Student: The target is the bacillithiol system redox-active protein YtxJ.

Target sequence: MSLFGLFGSKDPSEKKEKKQLPWENLTSLEQLDEISKISETQPVAIFKHSTRCGISRMVLNQFEASYDIDPAEMRLFFLDLLSYRQVSDEVAIRFQILHQSPQLIVVKNGVAVHQASHHNIQTAELKQFTEI

Starting minibinder: NRKNLTKEEFKEKYKDYLKKQFRIFLEENYGYNDEQIEGASQSMYDSFVDMMKFLFNPDPEQFEELVKESEQ

Backbone model:
Amino acid sequence: MSLFGLFGSKDPSEKKEKKQLPWENLTSLEQLDEISKISETQPVAIFKHSTRCGISRMVLNQFEASYDIDPAEMRLFFLDLLSYRQVSDEVAIRFQILHQSPQLIVVKNGVAVHQASHHNIQTAELKQFTEI
Amino acid sequence: NRKNLTKEEFKEKYKDYLKKQFRIFLEENYGYNDEQIEGASQSMYDSFVDMMKFLFNPDPEQFEELVKESEQ
């Protein structure tokens, strides 16, 4: 399924640079403990991005264009996996998932309840996790 | 007005970019080293191209921007 068609047909009054997602940067191991705790009351999404990967860039652009979840309903973390390789490695270990790039992970109650990679990353899939 | 490239036209037009991105994809997702990348099959490359062209199906202007960014 292609997300570019959906993305490219948006309202002409919308400017891409005005779409500001509630990104929180994931840059430390201590934050993984914080994420586990947050996830007891709010689902947490972690987006792993590679700055040298064109697939990762295309997926990130599509994700940002279609994301429409209220920050009260989901916390959204950005992980630059090349800059924070130790954190990226620990995400895989802690949440028991095979590393891929790009990768979207949803954490609830300290465990990964969803992961998707590459073209399977779709914002429509996230809304199911905003229900408690 | 040429709107859509065939797979073979796409492979030829963006050959250098696609080969570079295939190498990055193998490294980042599978931990391949240079020897393993050189040994990668044509069918793996073709599957990668299918993903780029048909599953992502990028807007041509946005794709050209990505290609240009990769050349910097």

Every structure and binding outcome here is computed rather than measured. What does the binder mutation Gln62Phe do?

Tutor: It is expected to enhance affinity. The glutamine, on helix 4, has no lasting contact, whereas phenylalanine rests against the target's Arg57, Met58 and Asn61. The ring probably helps by covering methionine and the nonpolar parts of its neighbours. This variant becomes the working design.

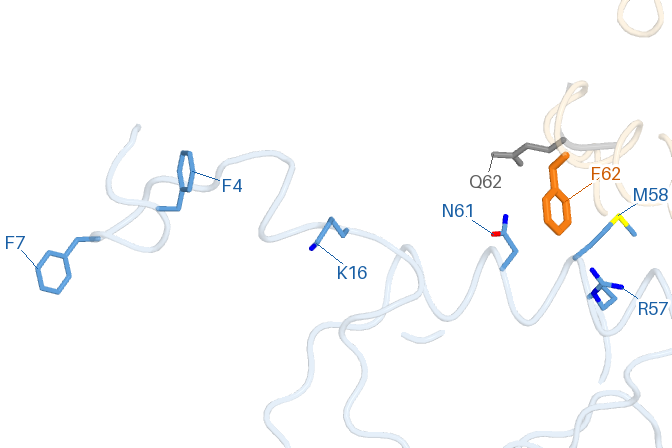
Gln62Phe, with the old side chain gray, the new one orange, and target residues including Arg57, Met58 and Asn61 blue. Throughout, dashed lines are the polar contacts of just the one model drawn; only those that persist from model to model count as bonds in the text.

Student: What about Leu55Tyr, on helix 3?

Tutor: Predicted affinity is enhanced, so the mutation is carried forward. Leucine touches only the target's His119, while tyrosine also reaches Met58, Val59 and Gln62. Elsewhere, binder Met51 and Phe63 gain contacts, while Phe25, Glu28 and Phe56 lose some. The benefit may come from this broader repacking as much as from the ring itself.

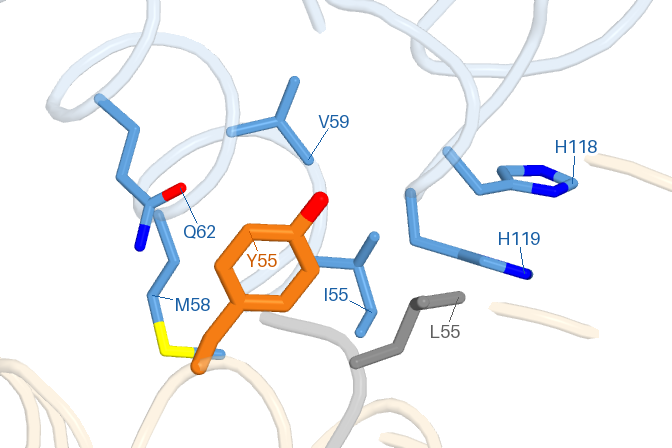
Leu55Tyr beside target Met58, Val59, Gln62 and His119, with the old binder overlaid on the new pose.

Student: And Met52Phe, on the same helix?

Tutor: That is expected to reduce affinity, and the working design keeps methionine. Both side chains lie against the target's Ile55 and Met58, and phenylalanine adds Gly54. The contacts don't explain the decline, though a rigid ring may fit less easily among its present neighbours.

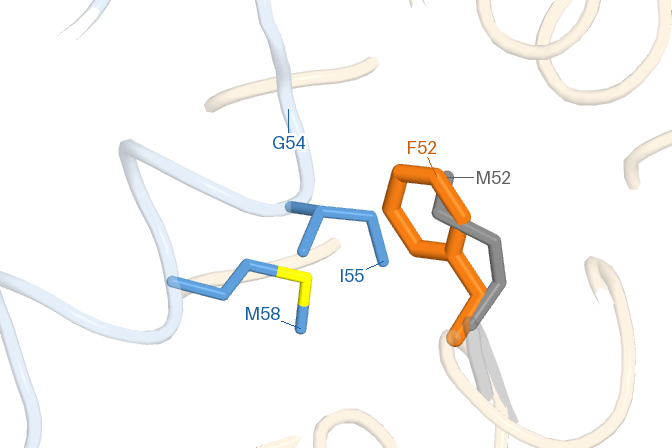
Met52Phe with target Gly54, Ile55 and Met58.

Student: How does Ile24Tyr/Glu27Gln/Tyr55Leu fare?

Tutor: Modelled affinity is reduced, so the variant is set aside. On helix 1, Tyr24 keeps isoleucine's contact with target Arg52 but loses Cys53, and neutral Gln27 replaces a salt bridge to that arginine with a hydrogen bond. Leu55 retains target His119 but gives up Met58, Val59 and Gln62. Any of these changes could contribute.

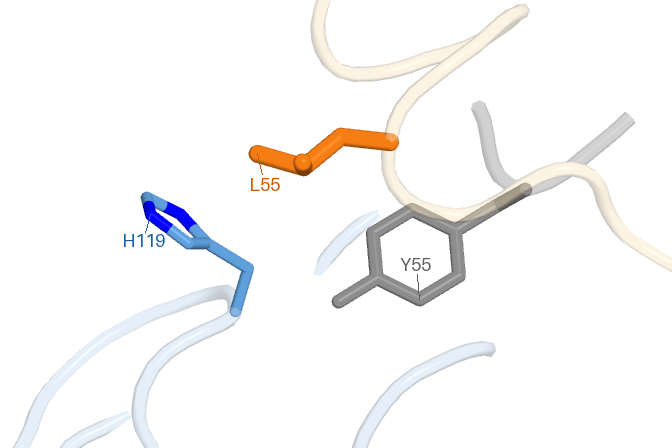
Tyr55Leu beside target His119, with the old binder overlaid on the new pose.

Student: What happens with Gln21His/Asn29Met/Phe63Ala?

Tutor: The combination is expected to reduce affinity greatly and is not kept. In the working design, Gln21 hydrogen-bonds to the target backbone at Arg52 and Gly54, Asn29 bonds to target Ser101 and His118, and Phe63 touches target Met58. The variant cannot be placed reliably, so its contacts are unknown. Disrupting those interactions is a plausible cause, but no single mutation can be blamed.

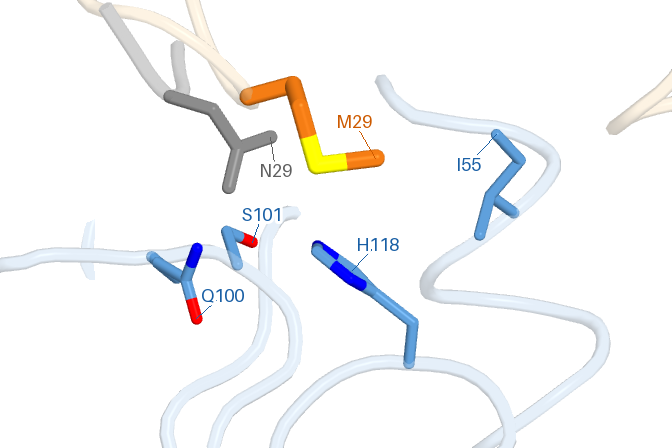
Asn29Met with target Ile55, Gln100, Ser101 and His118.

Student: What does Phe62Tyr do?

Tutor: It sharply reduces predicted affinity, so phenylalanine stays. Tyrosine still meets the target's Met58 and Asn61 and adds a hydrogen bond to the backbone of Arg57. However, binder Tyr55 loses target Met58, Val59 and Gln62, even as binder Phe25 and Phe56 gain contacts. Accommodating the hydroxyl may disturb nearby packing more than the new bond repays.

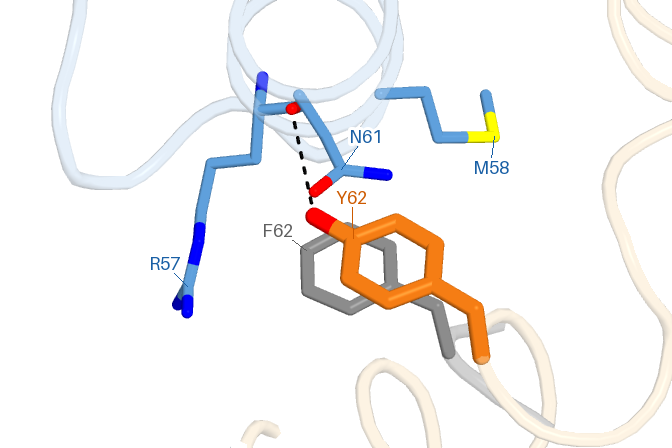
Phe62Tyr with target Arg57, Met58 and Asn61.

Student: And Ile24Lys/Phe63Ile/Glu69Trp?

Tutor: A large reduction in affinity is expected, and the working design stands. The original residues contact the target at Arg52 and Cys53, at Met58, and through a salt bridge at Arg57, respectively. No trustworthy arrangement emerges for the variant. Lysine might be repelled by target Arg52, but its effect cannot be separated from the others.

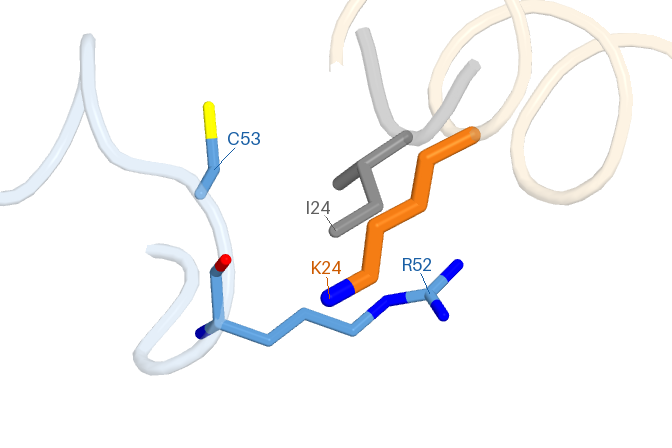
Ile24Lys beside target Arg52 and Cys53, with the variant overlaid on the earlier design's pose.

Student: What about Ile24Glu alone?

Tutor: This is expected to reduce affinity greatly, so isoleucine remains. Glutamate touches target Arg52 but loses Cys53, and the binder shifts. Its Gln21 and Glu27 lose their bonds to target Arg52, while its Glu28 leaves target Ser50 and forms new bonds to Arg85 and His99. A compact hydrophobic residue at position 24 seems to keep the surrounding polar network aligned.

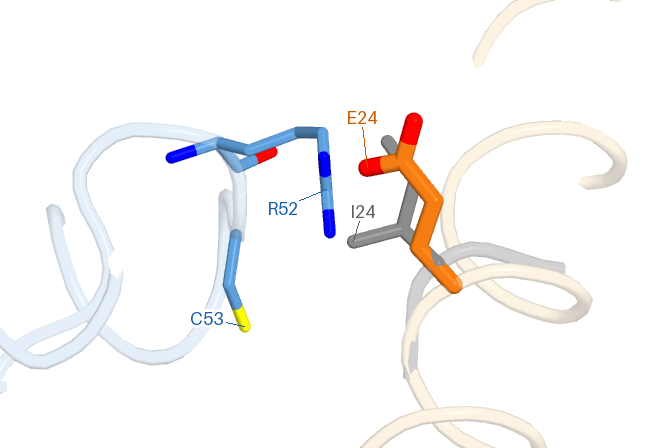
Ile24Glu with target Arg52 and Cys53.

Student: How does Gln21Leu compare with the working design?

Tutor: Its computed affinity is much reduced, and it is dropped. Leucine can lean on target Gly54, but its side chain cannot make glutamine's hydrogen bonds to the backbone of Arg52 and Gly54. Binder Leu66 also loses target Met58. Covering polar backbone groups without offering them a partner is probably costly.

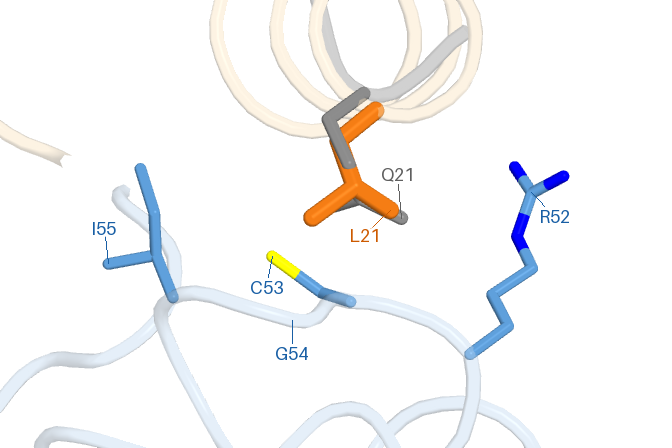
Gln21Leu with target Arg52, Cys53, Gly54 and Ile55.

Student: What comes of Met51Leu, on helix 3?

Tutor: Affinity is expected to stay about the same. Leucine keeps the target's Ile55 and His119 but loses His118, while gains elsewhere include a hydrogen bond from binder Tyr55 to the backbone of target His119. Either hydrophobic side chain appears adequate, and the working design retains methionine.

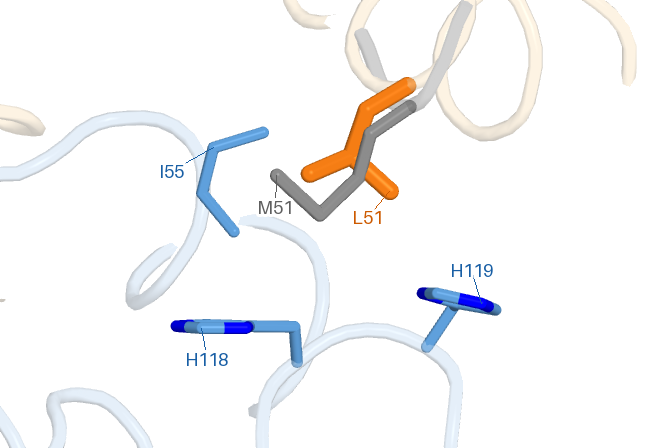
Met51Leu with target Ile55, His118 and His119.

Student: And Met52Phe/Tyr55Leu/Pro58Lys?

Tutor: Together they are expected to enhance affinity, and this becomes the working design. Phe52 keeps target Ile55 and trades Met58 for Gly54. Leu55 holds the target's Met58, Val59 and His119, adds Ile55, and bonds through its own backbone to Gln62. Lys58 lies against target Gln62, which proline only grazes.

Met52Phe alone lowers predicted affinity, as does the earlier combination containing Tyr55Leu, so context matters. Perhaps the smaller leucine makes room for the ring, or replacing proline lets the backbone adjust.

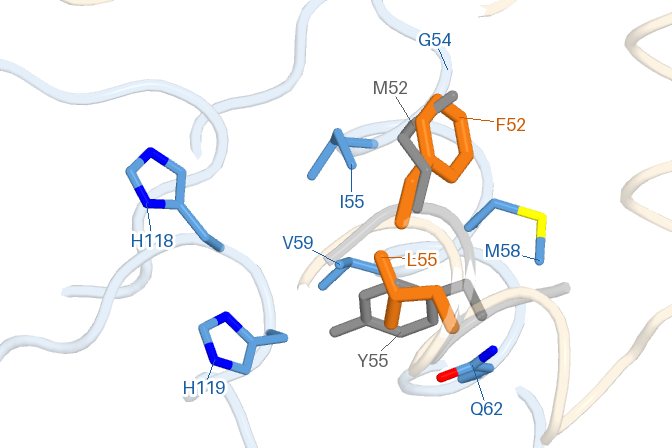
Tyr55Leu and Met52Phe with target residues including Gly54, Ile55, Met58, Val59, Gln62 and His119.

Student: From there, what does Lys58Phe do?

Tutor: It leaves predicted affinity essentially unchanged, and lysine stays. Both residues touch target Gln62, although binder Leu55 loses its backbone bond there and binder Phe25 picks up target Ile55. A positive charge seems unnecessary at position 58.

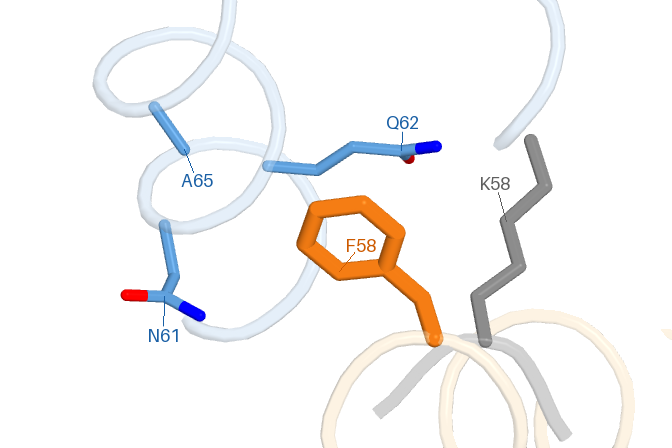
Lys58Phe with target Asn61, Gln62 and Ala65.

Student: What about its neighbour, Asn57Arg?

Tutor: No real change in affinity is expected. Neither side chain engages the target steadily, which probably explains why the added length and charge matter little. Asparagine is retained.

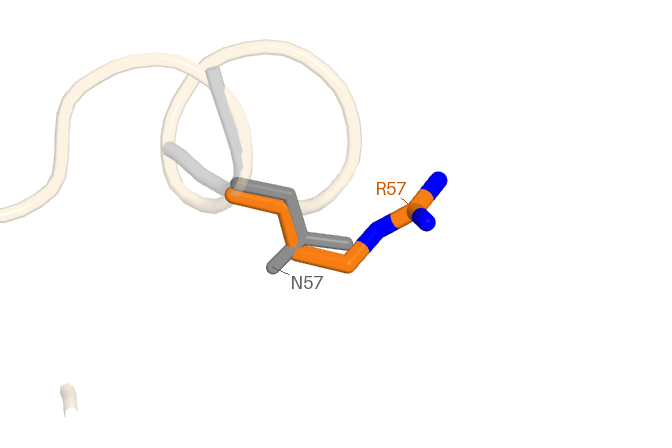
Asn57Arg, with no target residue near enough to draw.

Student: And Glu61Asp, on helix 4?

Tutor: Modelled affinity holds about level. The mutation shortens the side chain while preserving its charge, and neither version has a persistent target contact. The working design keeps glutamate.

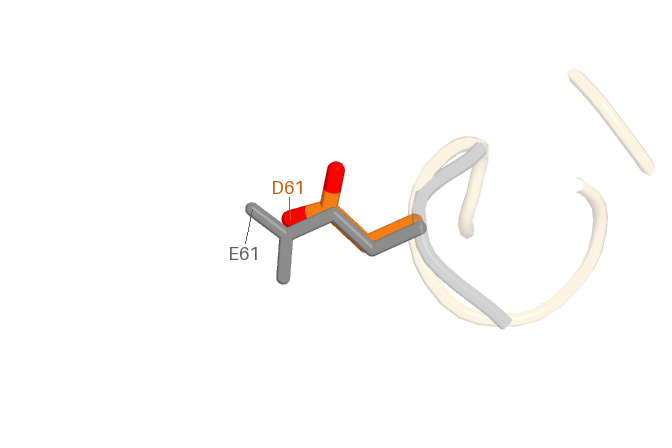
Glu61Asp, with no target residue within drawing range.

Student: How does Lys15Gly/Glu27Gln/Phe48Met turn out?

Tutor: Expected affinity is about the same, and the variant is not adopted. Position 15 has no steady contact either way. Gln27 gives up the salt bridge to target Arg52, and Met48 only brushes target Ile55, where phenylalanine sits snugly. Those interactions look dispensable here, though binder Phe25 gaining contact with that isoleucine may compensate.

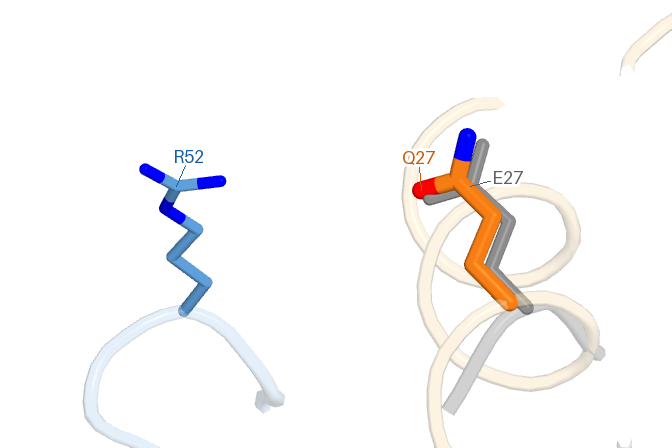
Glu27Gln with target Arg52.

Student: What is the effect of Glu69Ser?

Tutor: Affinity is predicted to change little, so glutamate stays. Serine loses the salt bridge from helix 4 to target Arg57 and makes no replacement contact. Such a charge pair may contribute little because water solvates the separated partners well.

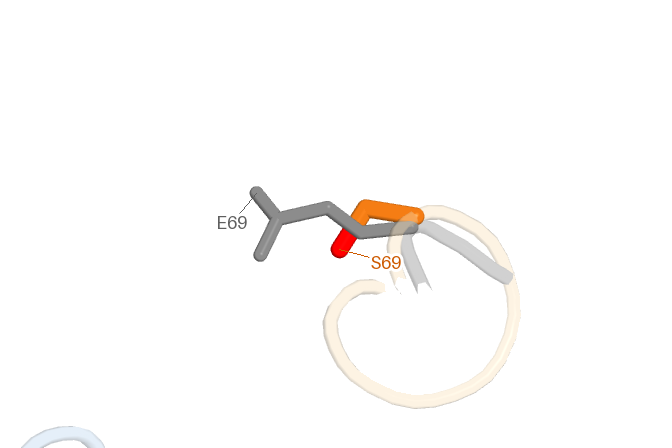
Glu69Ser, with the old binder overlaid on the new pose and no target residue close enough to show.

Student: And Asn29Thr/Phe48Tyr/Phe52Arg?

Tutor: That variant is expected to reduce affinity severely and is discarded. Its placement is too uncertain to assign contacts. Threonine may not reproduce asparagine's bonds to target Ser101 and His118, while tyrosine and arginine bring polarity and charge to positions that cover target Ile55. Their separate effects remain unresolved.

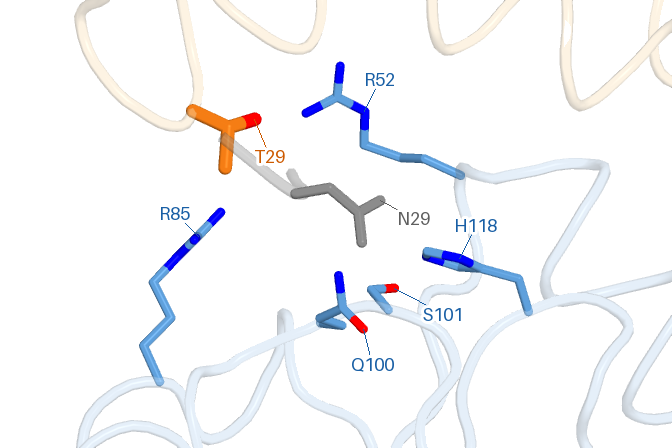
Asn29Thr near target Gln100, Ser101 and His118, with the variant overlaid on the earlier design's pose.

Student: Which design is best overall?

Tutor: The working design, carrying Met52Phe/Pro58Lys/Gln62Phe, with position 55 back to its original leucine. Its interface is confidently modelled, and its predicted affinity is greatly enhanced over the start.

Final sequence: NRKNLTKEEFKEKYKDYLKKQFRIFLEENYGYNDEQIEGASQSMYDSFVDMFKFLFNKDPEFFEELVKESEQ

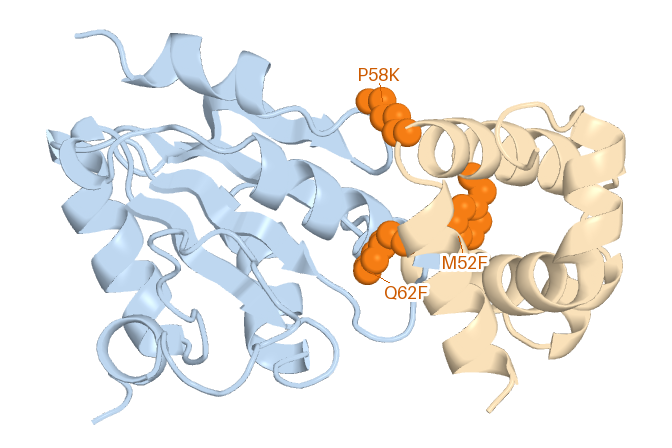
The final complex, with the target pale blue, the binder pale orange, and side chains that differ from the start as orange spheres.

Student: So what does this target want from a binder?

Tutor: On binder helix 1, the predictions favor precise polar contacts beside a compact hydrophobic residue. Gln21 bonds to the target backbone at Arg52 and Gly54, and Ile24 covers target Arg52 and Cys53. Single mutations support both choices. Binder Glu28 and Asn29 extend the network to target Ser50, His99, Ser101 and His118, although neither is tested alone.

On helices 3 and 4, they favor nonpolar coverage of the target's Ile55, Met58, Val59 and His119. That means methionine or leucine at binder position 51, Phe52 with Leu55 in a design where Pro58 is also replaced, and phenylalanine at 62. Binder positions 57 and 61 tolerate the changes tried, lysine and phenylalanine serve alike at 58, and the salt bridges from Glu27 and Glu69 each appear optional.

The predictions argue against leucine at binder position 21, glutamate at 24, tyrosine at 62, and Phe52 alongside Tyr55 and Pro58. More tentatively, they discourage replacing Asn29 or placing a positive charge at 24 or 52.